The target is a bacterial DUF4329 domain-containing protein.

Target sequence: MQDGGEADVGRQIAVLAMFGLMACASAGGAQAPKQRGSDAARSNSAAVRAAEAVVVAPEVLEGWRFLYQFITEVEFVLCLEGEQREDGVLYIDGFRLARMEEASISSVRYQPCQGPRYVGTAHNHPPVEGAGNLCYRSVPDRQSFEMDPRAIVDVVLCGEDKHLWVLKDGRTGGRGLDPE

Starting minibinder sequence: MSKSRLRRFRKFVIEFAREQLSDDISEEMLEYVLKIIEKMKKYLKDRGVYSDEDEEKLNKIFRIYRRQRRKQ

Backbone model:
């Protein structure tokens, strides 16, 4: 289903060294994945408009579900593939696993994504006992996305059939999200 | 899940191994990658959709990886 492959793109790698320098505590997404914060007012409007802005191929959804259920002890990253078509809709039709250099339950360092069809990344928020809603983006997640000029979309995998996506203009959407 | 859908997931075991087993993988990451591979293999084996042919494909990836590591 997915094309296997490696990607290597500079900016996103704001790569913390593997055990990270002594300051690796600032690994991307790590500190914030357990937070429940969101931009509720902005996301409500964007979610309505964005319902038609991103289309994820069924086989991609199947792959996301499979990986989410089996990679539960660390964060992982997918380099998403697709295209924005003339109707303005982003079609995500593939992905590759990013080469992970270091990963934990709350952080991941990976080689940057490459390729002409790259449209953004997806990463998971692994289930944590007692945790509530996992469909949110941390400050590091948001900053990483904003700093990647090649990314069109940012995706958080937050359940077997749940994901949140965000576009650079702030529109959001997803699958299996709780209504507000 | 049907066996035909489960057979499609065999690719993820192979692709995961191929993508992560690089000559510069850290020992900590290698240990984790092997753990994930075993979990996915067990899932598919328990459901009768992981064959000796699939195991041989995975073994070839490990042989390539070991060869590349030795050249380091």
């Amino acid at each position: 289903m997915q094309d296997g492959g490696e990607a290597d793109v500079g900016r996103q790698i704001a790569v913390l060294a593997m055990f990270g320098l002594m300051a690796c505590a600032s690994a991307g997404g790590a500190q914030a994945p357990k937070q429940r914060g969101s931009d509720a007012a902005r996301s409500n409007s964007a979610a309505v408009r964005a319902a038609e802005a991103v289309v994820v191929a069924p086989e991609v959804l199947e792959g996301w579900r499979f990986l989410y259920q089996f990679i539960t002890e660390v964060e992982f990253v997918l380099c998403l593939e697709g295209e924005q078509r003339e109707d303005g809709v982003l079609y995500i039709d593939g992905f590759r696993l990013a080469r992970m250099e270091e990963a934990s339950i709350s952080s991941v360092r990976y080689q940057p994504c490459q390729g002409p069809r790259y449209v953004g990344t997806a990463h998971n928020h692994p289930p944590v006992e007692g945790a509530g809603n996992l469909c949110y983006r941390s400050v590091p997640d948001r900053q990483s996305f904003e700093m990647d000029p090649r990314a069109i979309v940012d995706v958080v995998l937050c359940g077997e059939d749940k994901h949140l996506w965000v576009l650079k203009d702030g529109r959001t959407g997803g699958r299996g999200l709780d209504p507000e | 899940m049907s066996k035909s859908r489960l057979r499609r997931f065999r690719k993820f075991v192979i692709e995961f191994a191929r993508e992560q087993l690089s000559d510069d993988i850290s020992e900590e990451m290698l240990e984790y990658v092997l753990k994930i591979i075993e979990k996915m293999k067990k899932y598919l084996k328990d459901r009768g959709v992981y064959s000796d042919e699939d195991e041989e494909k995975l073994n070839k990836i490990f042989r390539i990886y070991r060869r590349q590591r030795r050249k380091q």

All structures and binding effects described here are computed estimates that await experimental confirmation.

## Mutant 1

The starting design is the first template, and it receives Arg18Leu + Glu19Phe + Lys39Phe. In the binder's first helix, Arg18 has no steady partner and Glu19 rests against target Leu97. In its second, Lys39 grazes target Phe70, Thr72 and Glu73.

With these mutations in place, the binder is predicted to underperform the template by far. It cannot be placed reliably on the target, so contacts do not explain the loss. The template stands until a mutant improves on it.

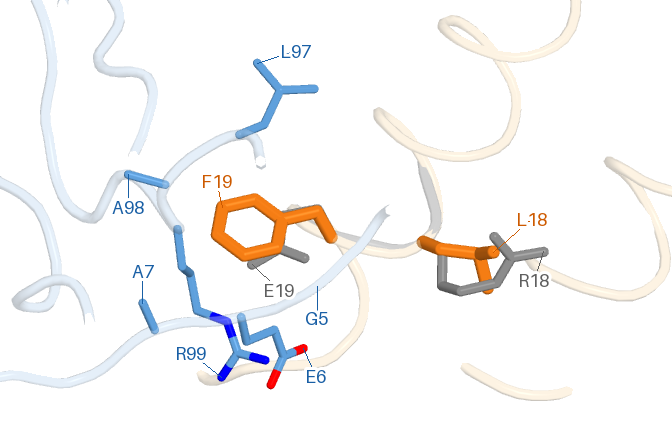
Glu19Phe and Arg18Leu, overlaid on the template's pose near target Leu97, Ala98 and Arg99, with old side chains gray, new ones orange and target residues blue. Here and below, any dashes link polar atoms that lie close in one sampled model; the text counts only contacts that most of the models share.

## Mutant 2

Arg5Tyr + Glu15Val alters the first helix, where Arg5 forms a salt bridge with target Glu62 and Glu15 makes no lasting contact.

Owing to this pair, the modelled complex weakens. Tyr5 lies against Glu62 but cannot balance its charge, and Val15 finds no partner. The lost salt bridge is the likely cost.

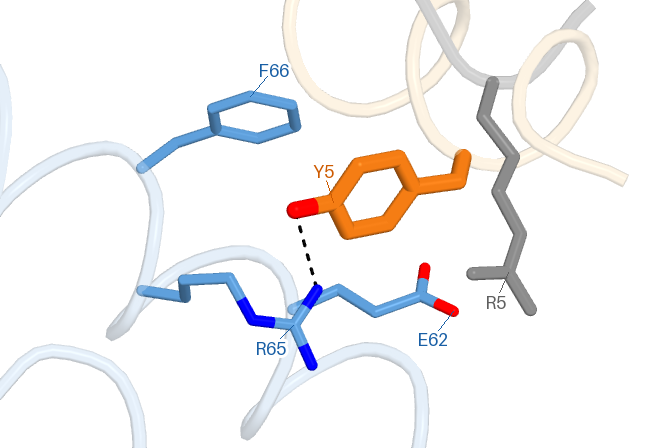
Arg5Tyr beside target Glu62, Arg65 and Phe66.

## Mutant 3

Ile36Phe + Tyr43Val changes two side chains in the second helix. Ile36 touches target Ile71, while Tyr43 leans on target Phe66 and Phe70.

Think of this pair as a downgrade to predicted binding. No dependable pose emerges, but phenylalanine may crowd one hydrophobic contact while valine falls short of the other.

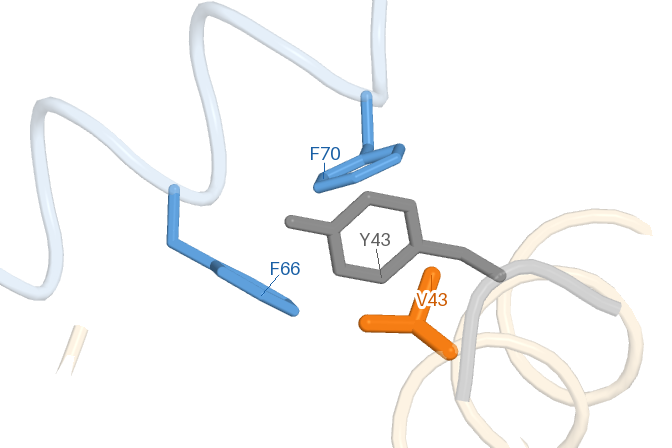
Tyr43Val with target Phe66 and Phe70.

## Mutant 4

Phe9Tyr + Phe12Leu + Gln20Asn runs along the first helix. Phe9 touches target Glu62 and Phe66, Phe12 covers target Gly63, Phe66 and Phe95, and Gln20 hydrogen-bonds to the target backbone at Ala98 and Met100.

If we introduce all three, predicted binding holds about steady, and the template stays. Tyr9 adds a hydrogen bond to the Glu62 backbone, Leu12 keeps the old ring's partners, and the shorter Asn20 bonds only to Met100. With some new packing elsewhere, gains and losses may cancel.

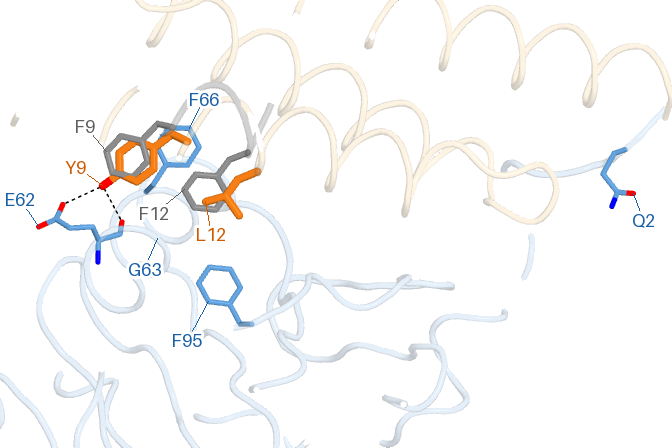
Phe12Leu and Phe9Tyr among target Glu62, Gly63, Phe66 and Phe95.

## Mutant 5

Phe9Gln + Glu15Trp replaces the ring lying against target Glu62 and Phe66, along with the unengaged Glu15.

With both in place, the binder roughly matches the template in predicted binding, and neither is kept. Gln9 retains both partners and hydrogen-bonds to Glu62, while Trp15 reaches target Gly94 and Phe95. The pose shifts, however, and binder Gln20 loses its bonds to the target backbone, perhaps offsetting the gains.

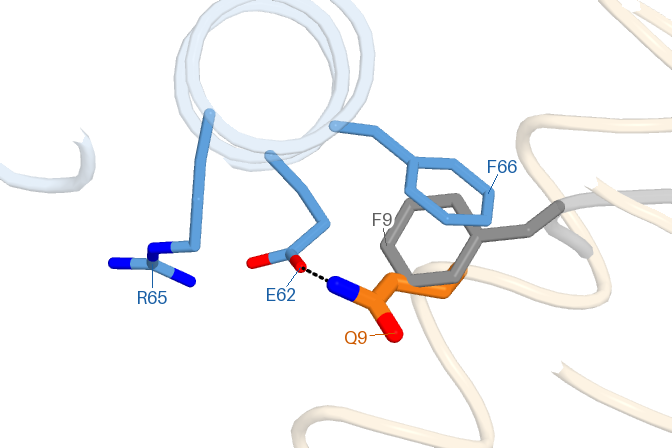
Phe9Gln near target Glu62, Arg65 and Phe66.

## Mutant 6

Phe12Met + Glu19Lys + Ile36Arg affects both contact helices. Phe12 sits on target Gly63, Phe66 and Phe95, Glu19 on target Leu97, and Ile36 on target Ile71.

Owing to these mutations, the complex is predicted to weaken greatly, and its geometry becomes uncertain. Forcing a charged arginine against hydrophobic Ile71 is one plausible cause, though the effects cannot be separated.

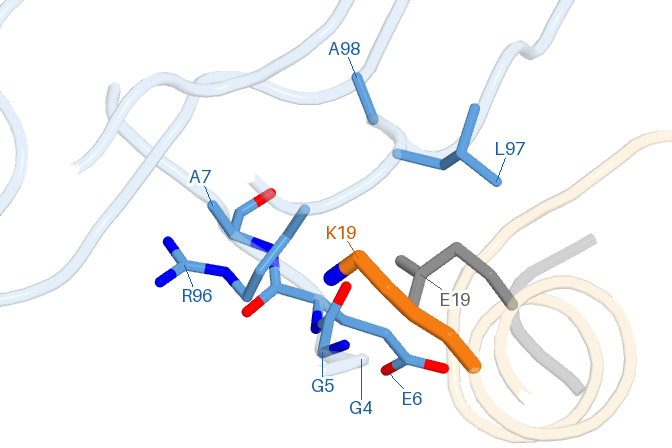
Glu19Lys, overlaid on the template's pose near target Arg96, Leu97 and Ala98.

## Mutant 7

Lys35Glu + Met40Tyr replaces a lysine salt-bridged to target Glu73 and a methionine nestled against target Phe66 and Phe70.

This pair amounts to a downgrade in computed binding. Without a trustworthy pose, the reasons are conjecture: Glu35 could repel Glu73, and a rigid tyrosine may fit the two rings less well than flexible methionine.

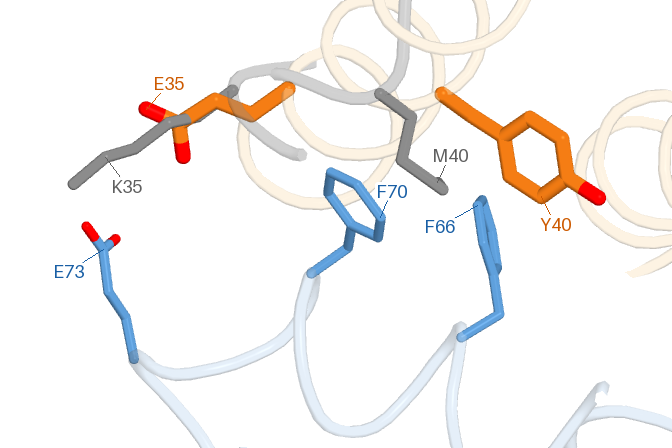
Met40Tyr and Lys35Glu with target Phe66, Phe70 and Glu73.

## Mutant 8

In Arg8Ile + Phe12Met + Lys35Glu, the outgoing Arg8 and Lys35 form salt bridges with target Glu62 and Glu73, respectively. Phe12 contacts target Gly63, Phe66 and Phe95.

If we introduce this set, we see looser predicted binding. Ile8 meets target Glu59, Met12 touches target Leu67 and Phe95, and Glu35 has no steady partner. Losing both bridges probably contributes, as may the loss of binder Gln20's bond to target Met100.

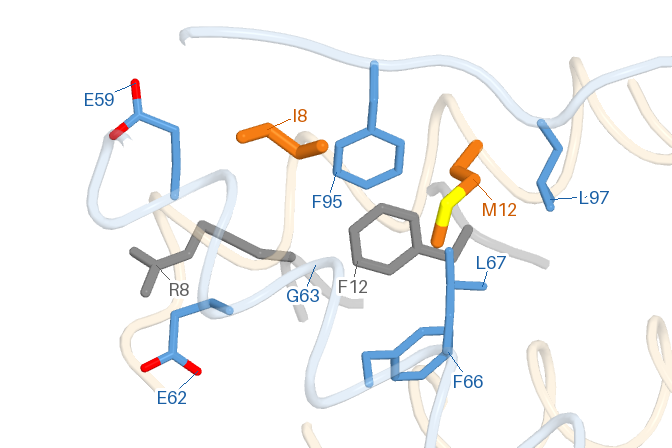
Phe12Met and Arg8Ile among target Glu59, Glu62, Phe66, Leu67 and Phe95.

## Mutant 9

Phe16Tyr + Glu19Arg + Lys35His adds a hydroxyl to the ring touching target Ile71 and Leu97. It also replaces Glu19, beside Leu97, and Lys35, the partner of target Glu73.

With these in place, the binder is expected to underperform the template. Tyr16 loses Ile71, and His35 makes no lasting contact. Arg19 gains hydrogen bonds to target Leu97 and Arg99 but brings its positive charge close to target Arg96. Repulsion and lost contacts plausibly outweigh the new bonds.

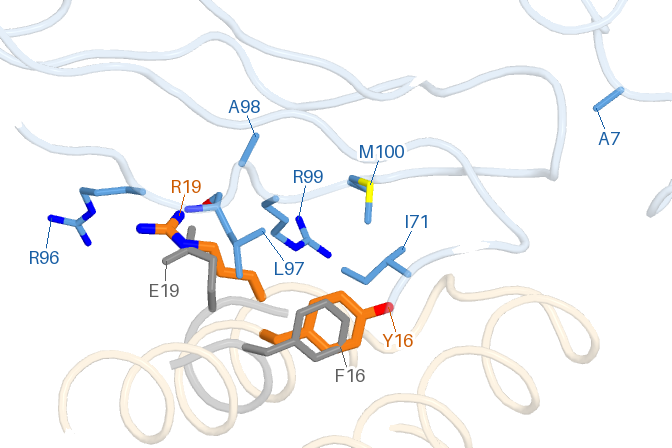
Glu19Arg and Phe16Tyr with target Ile71, Arg96, Leu97 and Arg99.

## Mutant 10

Arg5Tyr + Lys35Glu + Lys39Glu replaces three basic residues. Arg5 pairs with target Glu62, Lys35 pairs with target Glu73, and Lys39 brushes target Phe70, Thr72 and Glu73.

Owing to this combination, the modelled complex weakens sharply. No pose is credible, but removing both salt bridges and presenting two acids toward Glu73 would probably spoil the charge match.

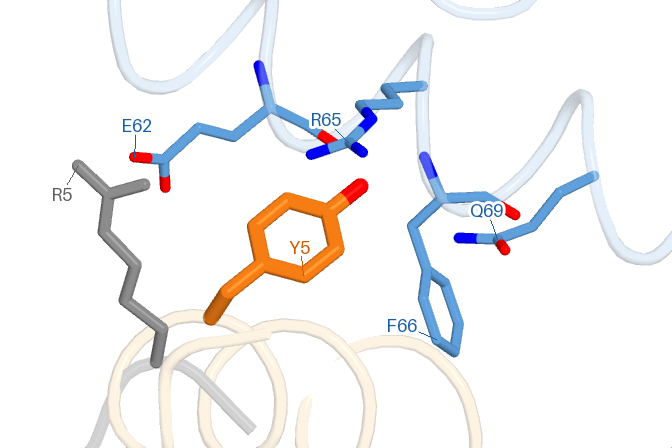
Arg5Tyr, overlaid on the template's pose near target Glu62, Arg65 and Phe66.

## Mutant 11

Phe12Arg + Ile36Pro + Tyr43Met changes three packing residues: Phe12 against target Gly63, Phe66 and Phe95, Ile36 against target Ile71, and Tyr43 against target Phe66 and Phe70.

Think of this set as a severe downgrade to predicted binding. The binder's placement is unresolved. Arginine is costly to bury in a nonpolar patch, and proline may disrupt the second helix.

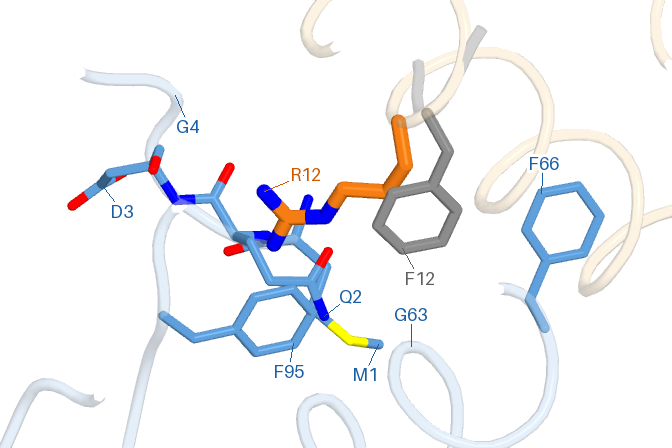
Phe12Arg, overlaid on the template's pose near target Gly63, Phe66 and Phe95.

## Mutant 12

In Glu15Leu + Phe16Gln + Ser22Ala, only Phe16 starts with firm contacts, to target Ile71 and Leu97. Glu15 is free, and the loop residue Ser22 skims target Arg99.

If we make these mutations, computed binding loosens. The new contacts are uncertain, but exchanging the hydrophobic ring for a polar amide seems the likeliest cause.

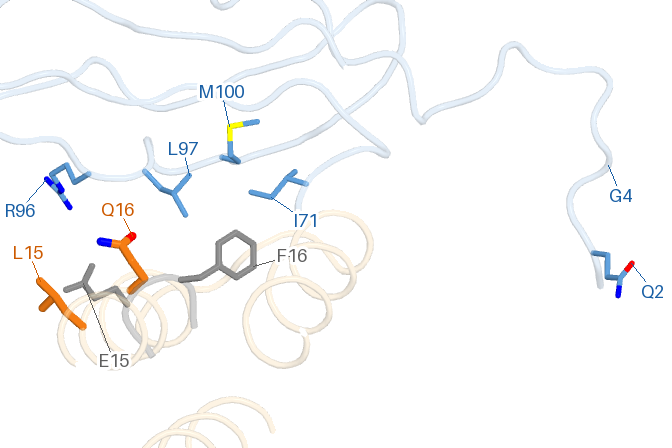
Phe16Gln and Glu15Leu with target Ile71, Arg96, Leu97 and Met100.

## Mutant 13

Arg5Lys + Phe9Met + Phe16Asn lies within the first helix. Arg5 bridges to target Glu62, Phe9 touches target Glu62 and Phe66, and Phe16 meets target Ile71 and Leu97.

With this trio in place, the binder is predicted to fall far behind the template, and it adopts no clear pose. Lysine keeps its position's charge and methionine stays nonpolar, so suspicion falls mainly on the small, polar Asn16.

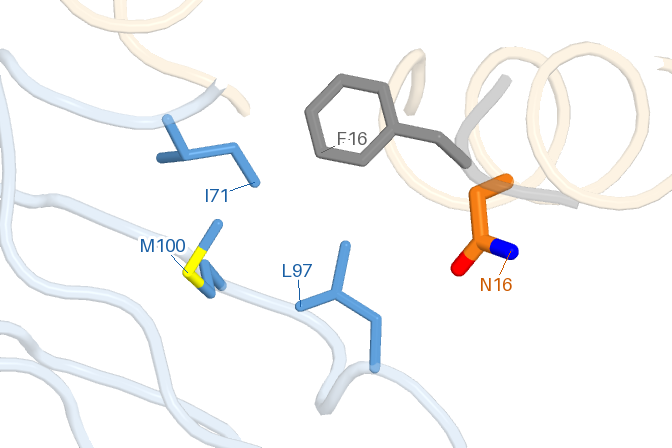
Phe16Asn with target Ile71, Leu97 and Met100.

## Mutant 14

Tyr32Ile + Phe62Tyr involves the second and third helices. Tyr32 lies against target Ile71 and Val74, while binder Phe62 has no steady contact with the target.

Owing to this pair, the complex is predicted to strengthen greatly, and the mutant becomes the template. Ile32 touches only Val74, and Tyr62 remains unengaged. Elsewhere, binder Phe12 gains target Leu67, and binder Phe16 and Gln20 settle against target Met100. The smaller Ile32 may let the first helix seat better, although an indirect effect of Tyr62 cannot be excluded.

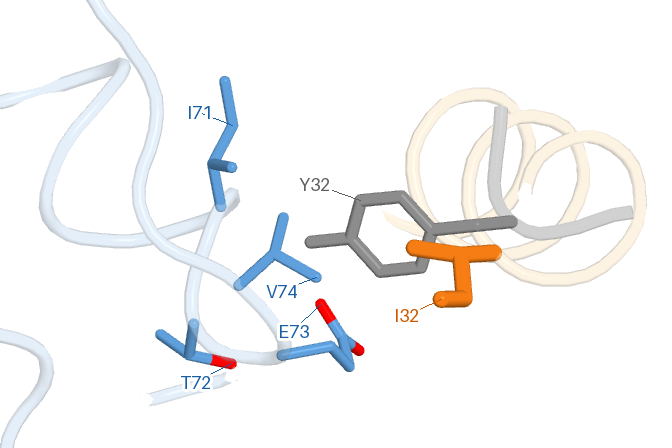
Tyr32Ile beside target Ile71, Thr72, Glu73 and Val74.

## Mutant 15

Arg5Gln + Lys39Arg is made on the new template. Here Arg5 bridges to target Glu62, close to the like charge of target Arg65. Lys39 lies along target Phe70, hydrogen-bonds to its backbone and to target Thr72, and pairs with target Glu73.

Think of these mutations as a large downgrade to modelled binding. Gln5 trades the salt bridge for a hydrogen bond and packing, while Arg39 keeps every partner but Thr72. Binder Phe16 loses target Met100, and binder Lys35 loses its bridge to Glu73. The missing charge at position 5 is a likely contributor.

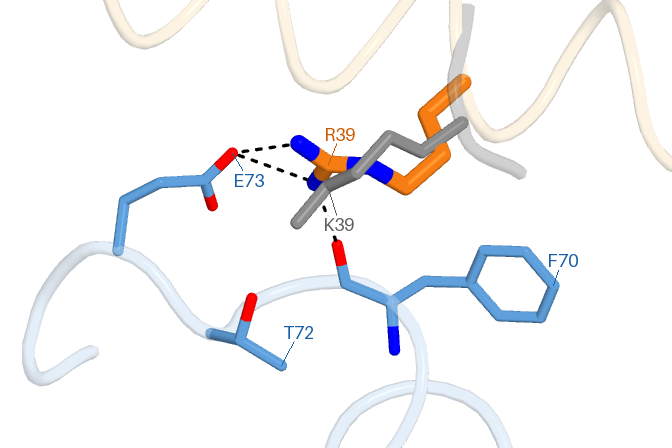
Lys39Arg with target Phe70, Thr72 and Glu73.

## Mutant 16

Arg8Glu + Glu19Asp + Gln20Arg alters three polar contacts. Arg8 pairs with target Glu62, Glu19 now holds target Arg99 through a salt bridge and a backbone hydrogen bond, and Gln20 bonds to the target backbone at Ala98 and Met100.

If we introduce these, we see much looser predicted binding. Glu8 disengages, Asp19 merely grazes target Leu97, and Arg20 lies against Arg99 and Met100 but loses the Ala98 bond. Binder Phe12 and Phe16 also shed contacts. Probably Glu62 repels Glu8, and aspartate is too short to hold Arg99.

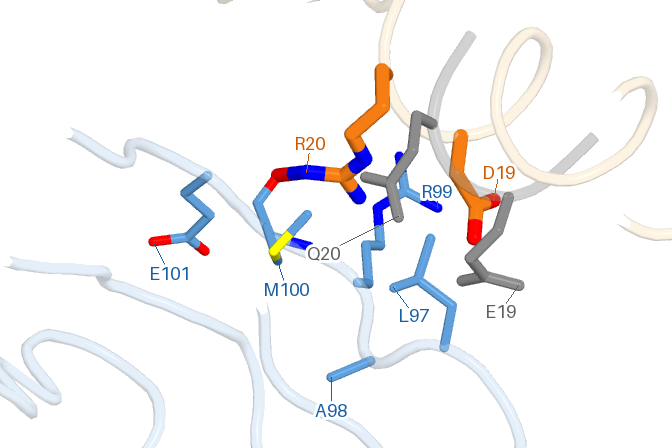
Gln20Arg and Glu19Asp along target Leu97, Ala98, Arg99 and Met100.

## Mutant 17

Phe12Leu + Lys39Arg + Tyr50Trp changes two contact residues and a loop tyrosine with no steady partner. Phe12 covers target Gly63, Phe66, Leu67 and Phe95, and Lys39 engages target Phe70, Thr72 and Glu73.

With these in place, the binder is predicted to outperform the template, and all three are kept. Leu12 gives up only Gly63, and Arg39 only Thr72, while binder Lys35 loses its salt bridge. Binder Val13 now reaches target Phe66, and binder Glu15 touches target Leu97 and bonds to its backbone. Leucine may let these neighbours approach, but no single mutation can be credited. Arg39's presence here suggests that Arg5Gln was the main liability in mutant 15.

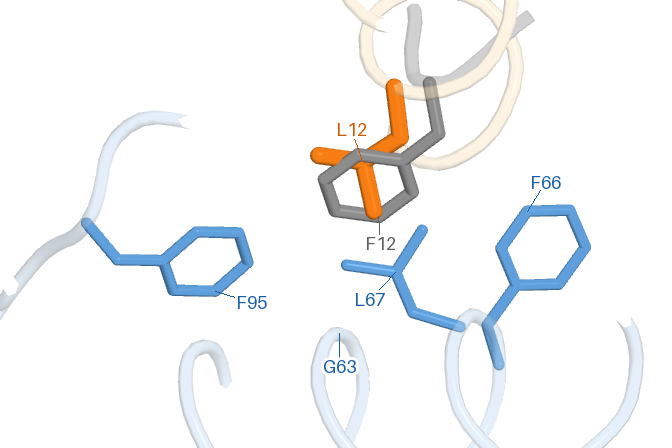
Phe12Leu among target Gly63, Phe66, Leu67 and Phe95.

## What the predictions favor

The best design is mutant 17, which is predicted to bind far better than the start and carries Phe12Leu + Tyr32Ile + Lys39Arg + Tyr50Trp + Phe62Tyr.

Final sequence: MSKSRLRRFRKLVIEFAREQLSDDISEEMLEIVLKIIERMKKYLKDRGVWSDEDEEKLNKIYRIYRRQRRKQ

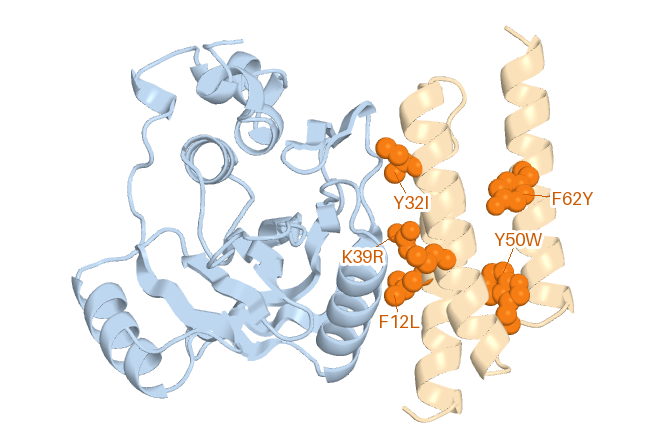
The final complex, with the target pale blue, the binder pale orange and side chains that differ from the start as orange spheres.

The predictions favor a hydrophobic face built from two binder helices. Phe9, Leu12, Val13, Met40 and Tyr43 cover the target patch of Phe66, Leu67, Phe70 and Phe95. Binder Phe16 spans target Ile71, Leu97 and Met100, while binder Ile32 and Ile36 meet target Val74 and Ile71. Medium aliphatic side chains appear to suit positions 12 and 32, and position 9 seems to tolerate tyrosine or glutamine.

Around this face they favor complementary charges: binder Arg5 and Arg8 for target Glu62, a basic residue at 39 for target Glu73, and binder Glu19 for target Arg99. An amide at binder position 20 bonds to the target backbone, whereas the salt bridge from binder Lys35 appears dispensable.

Because mutations always come in groups, the cautions are inferences. The predictions argue against removing the arginines at binder positions 5 and 8, placing acids at 35 or 39, shortening Glu19 or reversing its charge, making position 16 polar, and putting bulk, charge or proline at 36.